# Editing an antibody Fv against HypA

The target is hydrogenase maturation factor HypA: MHELGITQELVRLALAQAQGAPIRRLGLAVGALSGISTEAIAFCFGPCAMGTALEGAELDITIVPGRARCHHCGRDFPLDDVVGICPHCNSLDWAIEAGQDLILKTLEIIPCA

The starting Fv, numbered sequentially along each chain: VH: QVQLQESGPGLVAPSQSLSITCTVSGFSLTSNEVNWVRQPPGKGLEWLGMIYANGNTRYNSALKSRLSISKDNSKSQVFLKMNSLHTDDTARYYCARESSSALDYWGQGTTLTVSS VL: DIVLTQSPASLSASVGETVTITCRASGNVDKYLAWYQQKQGKSPQLLVYSASYLADGVPSRFSGSGSGTQYSLKINSLQPEDFGSYYCQHNLKEQLTFGGGTKLEIK

All structures and binding effects described here are computed, and none has been measured experimentally.

## Variant 1

VH Ser99Glu + Ser100Pro + Ser101Phe + VL Lys93Phe gives a poorer predicted binder than the starting baseline. Originally, the VH Ser100 backbone hydrogen-bonds to target Asp76, VH Ser101 to target His88, and the VL Lys93 backbone to target Arg75, Pro87 and His88. The variant cannot be placed reliably, so its contacts are unknown. Proline lacks a backbone NH and might disrupt the bond to Asp76, but no edit can be singled out.

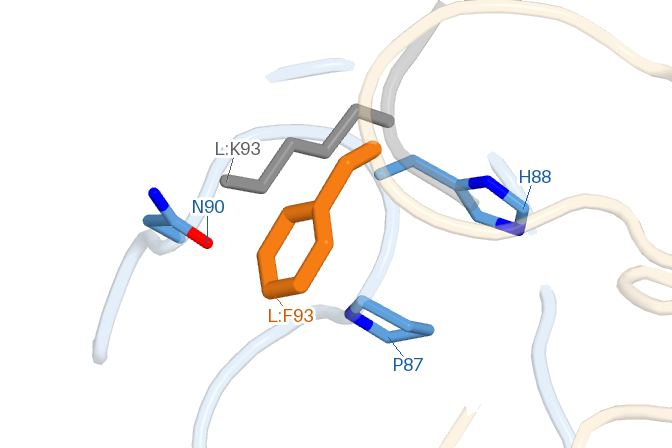
VL Lys93Phe, overlaid on the baseline pose, with the old side chain gray, the new one orange, and target Pro87, His88 and Asn90 blue. In every panel, a dashed line is a polar contact in that particular model; the text follows the consensus of the predictions, so the two can differ.

## Variant 2

VH Glu33Asn is less likely to bind, by the model. The glutamate forms a salt bridge with target Arg69 and rests against Arg75, although it also lies near the like-charged Asp76. Asparagine is shorter and neutral, and yields no dependable complex. Losing reach and the salt bridge may cost more than relieving the repulsion gains.

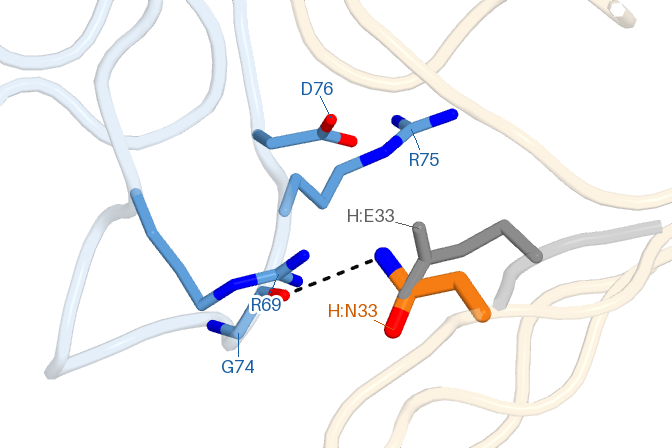
VH Glu33Asn beside target Arg69, Arg75 and Asp76.

## Variant 3

With VH Tyr52His, the design is inferior by the score. This CDR-H2 tyrosine lies against target Cys73 and Arg75 and hydrogen-bonds to the latter. The smaller histidine ring may not reproduce that fit, though the variant's placement is too uncertain to tell.

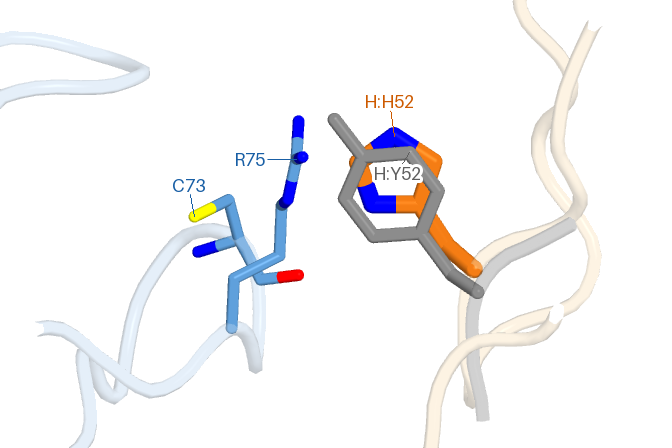
VH Tyr52His with target Cys73 and Arg75.

## Variant 4

VH Ser99His leaves predicted binding about the same. The CDR-H3 serine only grazes target Asp76, whereas histidine reaches target Arg67. The added contact brings no evident benefit, and the edit is not kept.

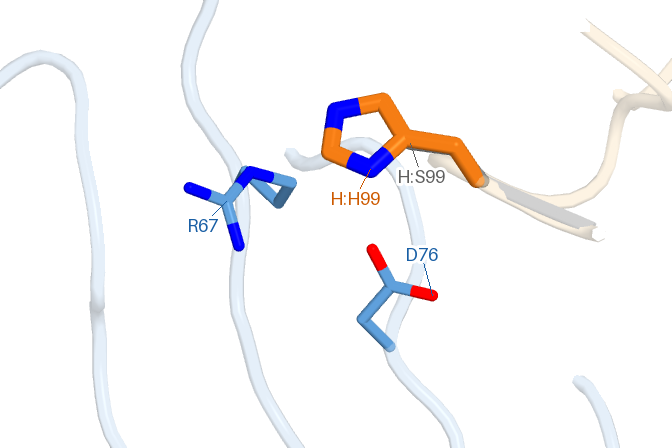
VH Ser99His near target Arg67 and Asp76.

## Variant 5

VH Tyr52Leu + Ser99Ile scores roughly level with the baseline, which stays. Leucine still touches target Arg75 but gives up the hydrogen bond and the contact with target Cys73. Isoleucine meets target Arg67, and VL Tyr53 gains a hydrogen bond to target Asp80. Gains may offset losses, or each may matter little.

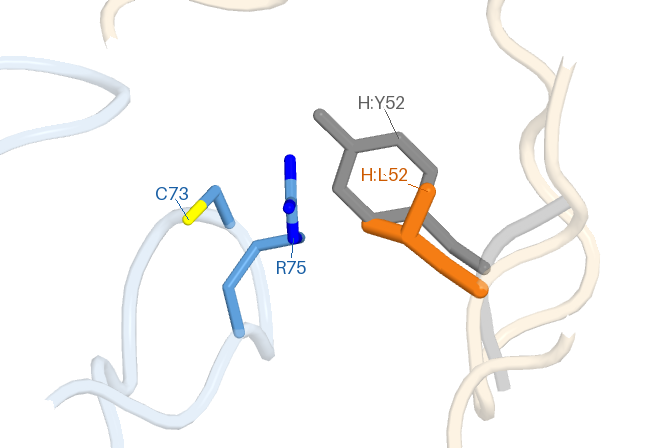
VH Tyr52Leu next to target Cys73 and Arg75.

## Variant 6

VL Ser50Tyr makes a far better predicted binder. At this CDR-L2 position, serine contacts only target Pro78. Tyrosine extends across target Pro78, Leu79 and Asp80 and hydrogen-bonds to the Asp80 backbone. A broad ring with a polar tip probably suits this stretch because it covers surface that serine cannot reach. This variant becomes the baseline.

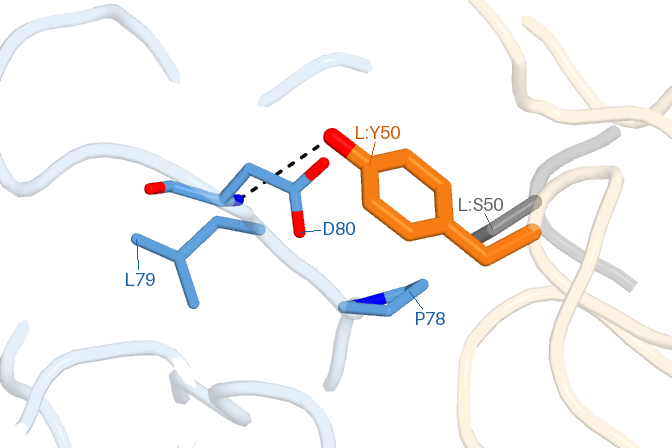
VL Ser50Tyr with target Pro78, Leu79 and Asp80.

## Variant 7

After VH Ser101Arg, the model finds binding far less likely. Arginine touches target Phe77 and Pro78, but it loses serine's hydrogen bond to target His88 and brings positive charge close to target Arg75. Other contacts shift: VH Tyr52 leaves target Cys73 and bonds to His88, while VL Tyr50 loses its bond to the target backbone. Repulsion and crowding are plausible causes.

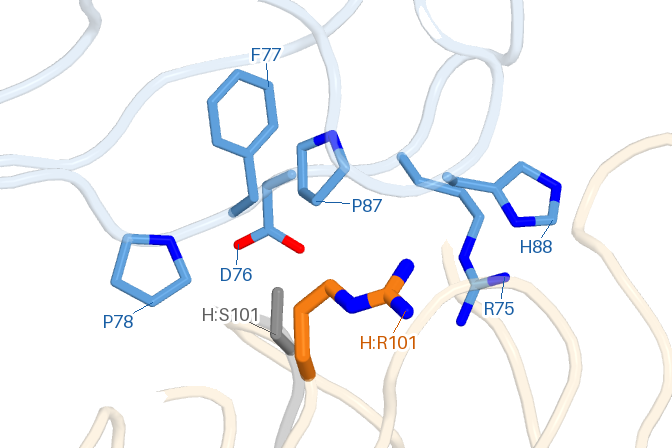
VH Ser101Arg among target Arg75, Phe77, Pro78 and His88.

## Variant 8

VH Ser99Arg + VL Tyr50Thr is far inferior by the score, and no trustworthy pose emerges. Threonine is probably too small to replace the ring spanning target Pro78 to Asp80. The arginine could also be repelled by target Arg67, so both edits may contribute.

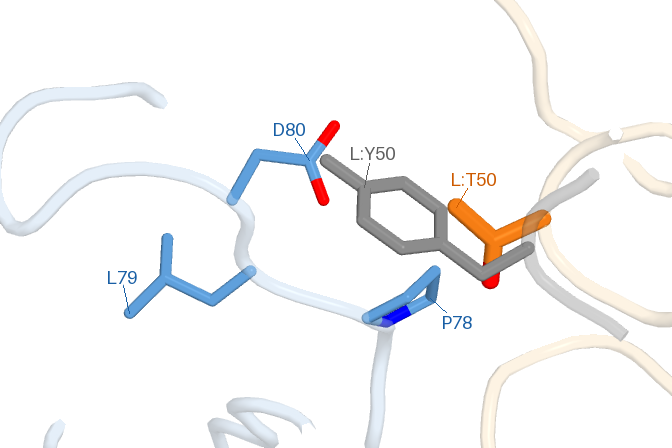
VL Tyr50Thr beside target Pro78, Leu79 and Asp80.

## Variant 9

VL Tyr49Leu + Lys93Gly yields a better predicted binder. At framework position VL 49, contact moves from target Pro65 to Pro78. In CDR-L3, glycine drops lysine's hydrogen bond to target Asn90, keeps the backbone bonds to target Pro87 and His88, and adds one to target Arg75. The main chain therefore seems to be what matters here.

VL Tyr53 also gains contact with target Ala32 and Val64, while VL Tyr50 loses its bond to the target Asp80 backbone. The edits' separate effects are unknown, and both enter the baseline.

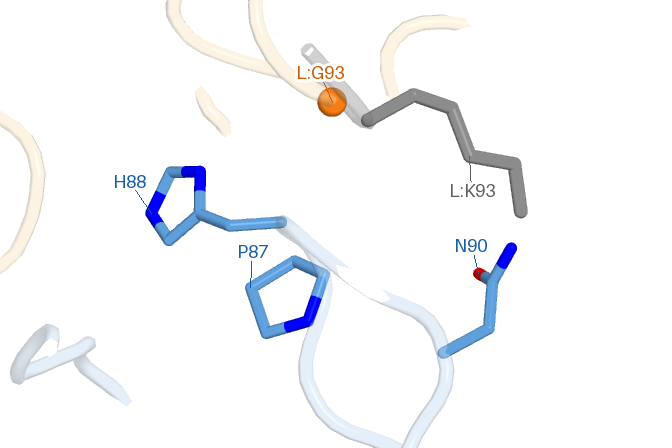
VL Lys93Gly near target Pro87, His88 and Asn90.

## Variant 10

VH Glu33Gln + Ser100Thr + Ser101Gly + VL Asp56Trp is superior by the score. Glutamine hydrogen-bonds to target Arg75 and removes a negative charge near target Asp76. Threonine keeps the backbone bond to Asp76 and the contact with target Pro78, and also reaches target Arg67. Glycine gives up the bond to target His88 and only skims the surface.

VL Trp56 trades a salt bridge with target Lys105 for broad packing over target Gly27, Leu28, Ala29, Thr62 and Lys105, strand residues that a flat indole can plausibly cover. Extra packing and reduced repulsion may both help, but no edit is tested alone. All four are carried forward.

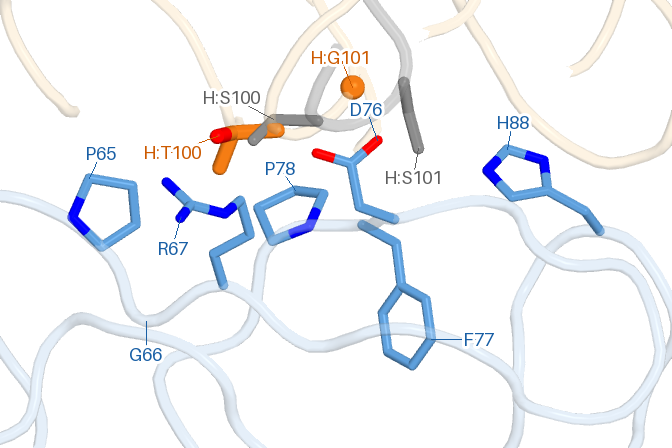
VH Ser100Thr + Ser101Gly with target Arg67, Asp76, Pro78 and His88.

## Variant 11

Restoring two starting serines, VH Thr100Ser + VL Tyr50Ser, produces a far poorer predicted binder. Both still touch target Pro78, but VH 100 loses target Arg67 and Asp76, and VL 50 loses target Leu79 and Asp80. The salt bridge from VL Lys31 to Asp80 also disappears, and new hydrogen bonds from VH Gln33 and Asn54 evidently do not compensate. Variant 6 suggests that losing the tyrosine explains much of the drop.

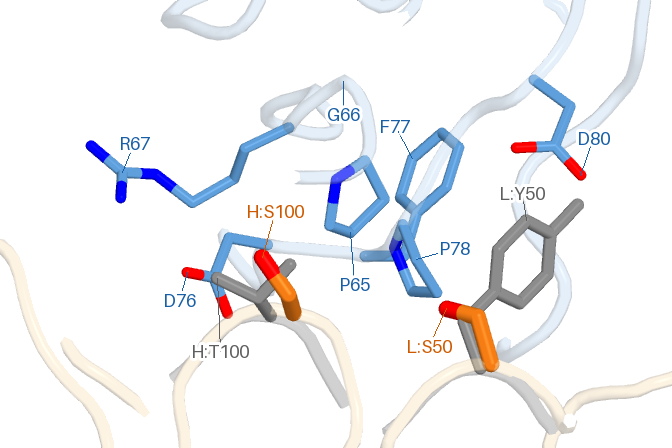
VH Thr100Ser + VL Tyr50Ser around target Arg67, Asp76, Pro78 and Asp80.

## Variant 12

VH Tyr52Trp + Ser99Arg + Gly101Ile + VL Gly93Ala is far less likely to bind, by the model. Every edit adds bulk, including at the glycines beside target Asp76 to Pro78 and the target's Pro87–His88 loop. Crowding is a reasonable guess, but there is no reliable structure to check it against.

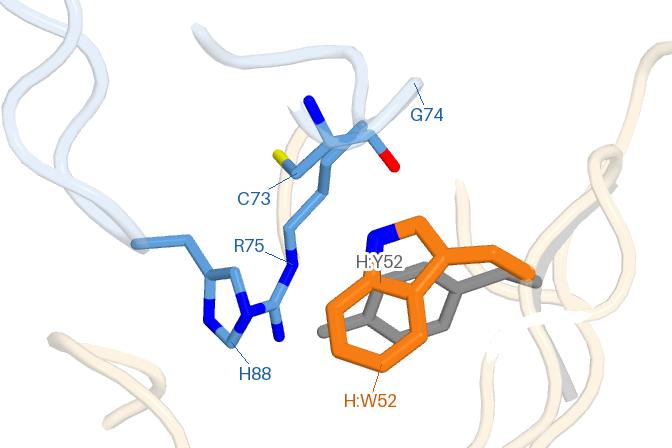
VH Tyr52Trp near target Cys73, Arg75 and His88.

## Variant 13

For VH Thr100Tyr + VL Tyr50Ser + Leu92Ala + Gly93Lys, the score is far inferior. The edits remove the ring over target Pro78 to Asp80, trim the leucine resting on target Pro87, and enlarge two residues that bond through their backbones. With the new pose unresolved, the lost VL tyrosine is only a likely contributor.

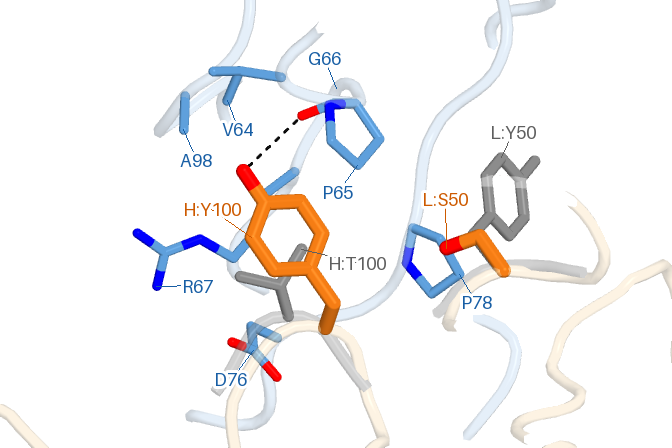
VH Thr100Tyr + VL Tyr50Ser with target Pro65, Arg67, Asp76 and Pro78.

## Variant 14

VL Tyr53Ser + Leu54Phe + Asn91Tyr + Gly93Lys is a far poorer predicted binder. In the baseline, VL Tyr53 covers target Ala32, Ile63, Val64 and Pro65 and hydrogen-bonds to Asp80, while VL Asn91 bonds to target Arg75. Serine could hardly fill the ring's place, and tyrosine may not fit the asparagine's, but the model offers no credible arrangement to confirm either idea.

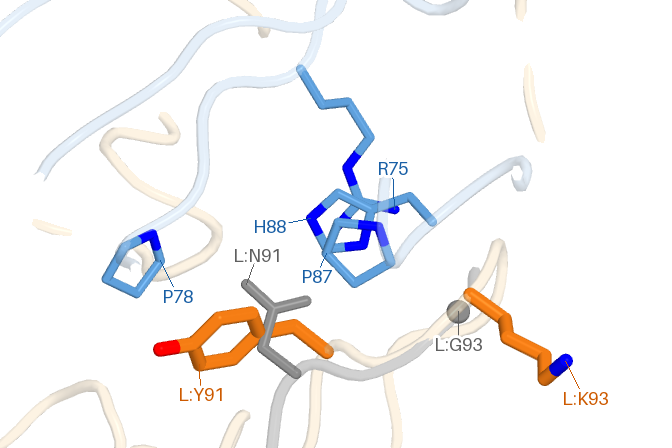
VL Asn91Tyr + Gly93Lys beside target Arg75, Pro78, Pro87 and His88.

## Variant 15

VH Tyr52Gly + VL Trp56Thr makes binding less likely in the model. Neither replacement holds a lasting contact, so the tyrosine's packing on target Cys73 and Arg75 goes, along with the tryptophan's on the target strands. VH Gln33 and Asn54 gain hydrogen bonds, which apparently cannot make up for the missing rings.

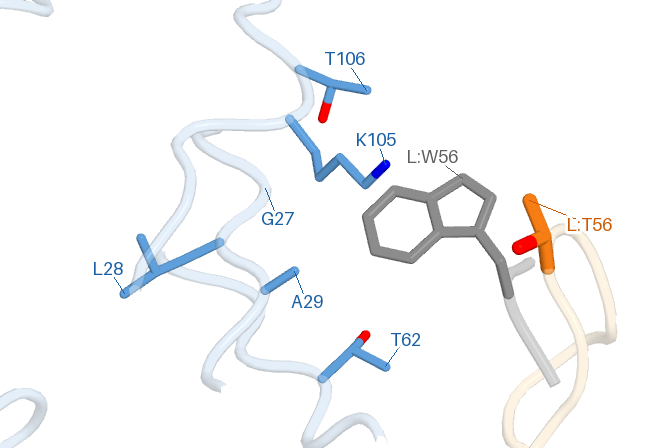
VL Trp56Thr with target Gly27, Leu28, Ala29, Thr62 and Lys105.

## Variant 16

VH Tyr52Ile + Asn54Phe + Thr100Pro + VL Tyr50Ser comes out far inferior by the score, with no settled placement. The VL ring over target Pro78 to Asp80 is again removed, and proline may disturb the VH 100 backbone bond to target Asp76. The part played by the CDR-H2 edits near target Cys73 is unknown.

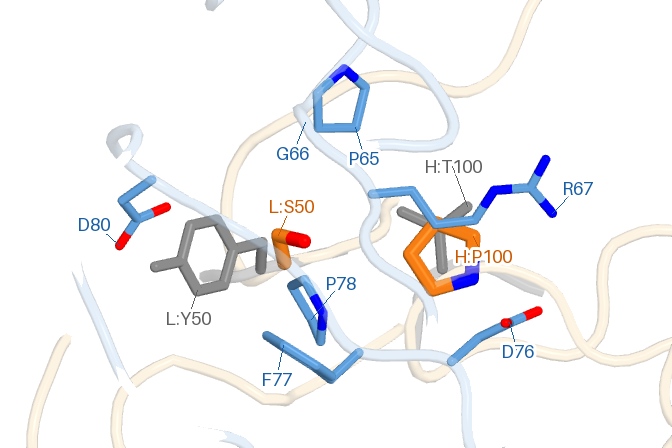
VH Thr100Pro + VL Tyr50Ser near target Arg67, Asp76, Pro78 and Asp80.

## Variant 17

VH Gln33Phe + Tyr52Thr + Asn54Ser + Ser99Glu is about as likely to bind as the baseline, by the model. Phenylalanine lies against target Arg69, Arg75 and Asp76, and glutamate forms a salt bridge with target Arg67. However, Thr52 and Ser54 make little or no contact, Arg75 loses hydrogen bonds from VH 33, VH 52 and VL Gly93, and Asp76 loses its bond from VH Thr100. The exchanges seem to cancel, and the baseline stays.

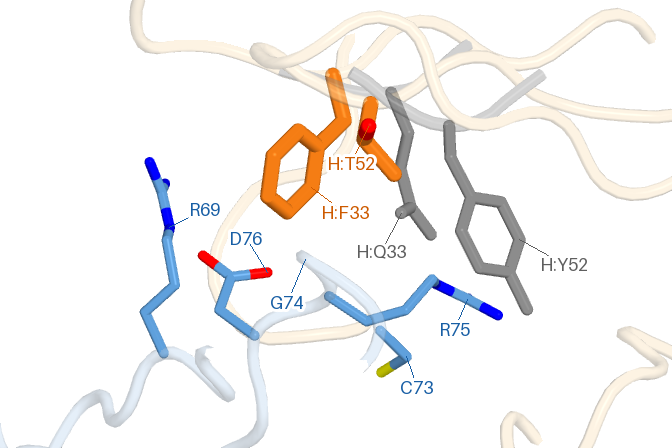
VH Gln33Phe + Tyr52Thr with target Arg69, Cys73, Arg75 and Asp76.

## Variant 18

VH Met50Gln + Asn54Ile + Gly101Lys + VL Tyr53Pro results in a far poorer predicted binder. The edits replace the methionine against target Arg75 and the ring over target Ala32 and Ile63 to Pro65. Lysine also puts positive charge at VH 101, as in variant 7. Any of these could hurt, and the complex is too uncertain to distinguish them.

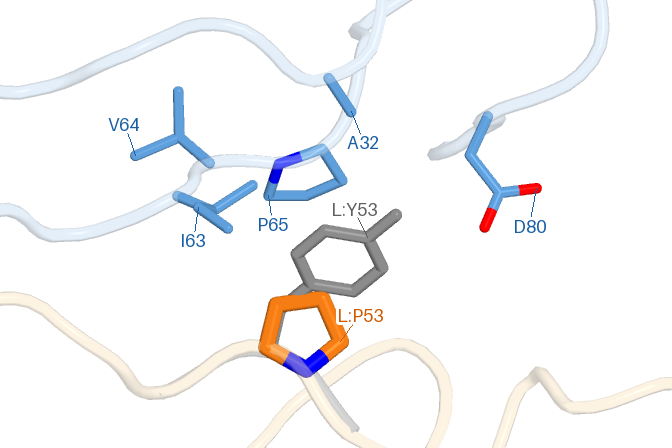
VL Tyr53Pro, overlaid on the baseline pose, with target Ala32, Ile63, Val64, Pro65 and Asp80.

## What the predictions favor

The best design is variant 10, a far better predicted binder than the start, with a confidently modelled interface. It carries VH Glu33Gln + Ser100Thr + Ser101Gly and VL Tyr49Leu + Ser50Tyr + Asp56Trp + Lys93Gly.

Its sequence: VH: QVQLQESGPGLVAPSQSLSITCTVSGFSLTSNQVNWVRQPPGKGLEWLGMIYANGNTRYNSALKSRLSISKDNSKSQVFLKMNSLHTDDTARYYCARESTGALDYWGQGTTLTVSS VL: DIVLTQSPASLSASVGETVTITCRASGNVDKYLAWYQQKQGKSPQLLVLYASYLAWGVPSRFSGSGSGTQYSLKINSLQPEDFGSYYCQHNLGEQLTFGGGTKLEIK

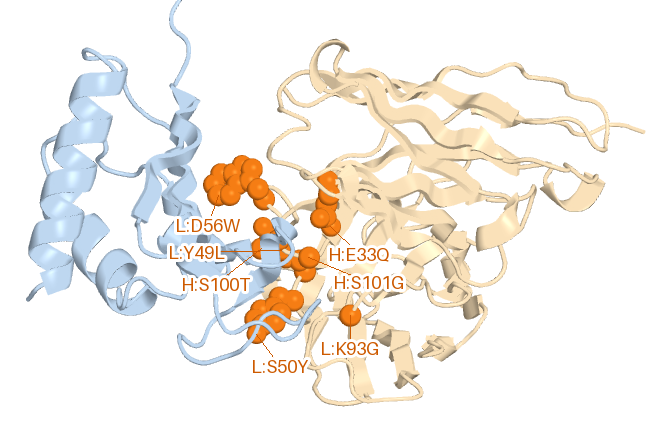
The final complex, with the target pale blue, the binder pale orange, and side chains that differ from the start as orange spheres.

The predictions favor broad aromatic side chains in CDR-L2. The clearest case is VL Tyr50 over target Pro78 to Asp80, the only gain traced to a single edit. VL Tyr53 on the patch around target Val64 and VL Trp56 on the strands around target Ala29 draw their support from combined edits.

Around target Arg75, the favored design supplies a salt bridge from VH Glu98, neutral hydrogen-bond partners in VH Gln33 and VL Asn91, and packing from VH Met50 and Tyr52. VH 33 and 52 accept some alternatives in combination, while extra contact from VH 99 brings no clear gain. Small residues appear to suit VH 100, VH 101 and VL 93, with VH Thr100 and VL Gly93 bonding to the target through their backbones.

The predictions argue against shrinking the CDR-L2 rings and against bulky or positive side chains at VH 101. Asparagine at VH 33 and histidine at VH 52 are also disfavored, as, more tentatively, are arginine at VH 99 and proline at VH 100.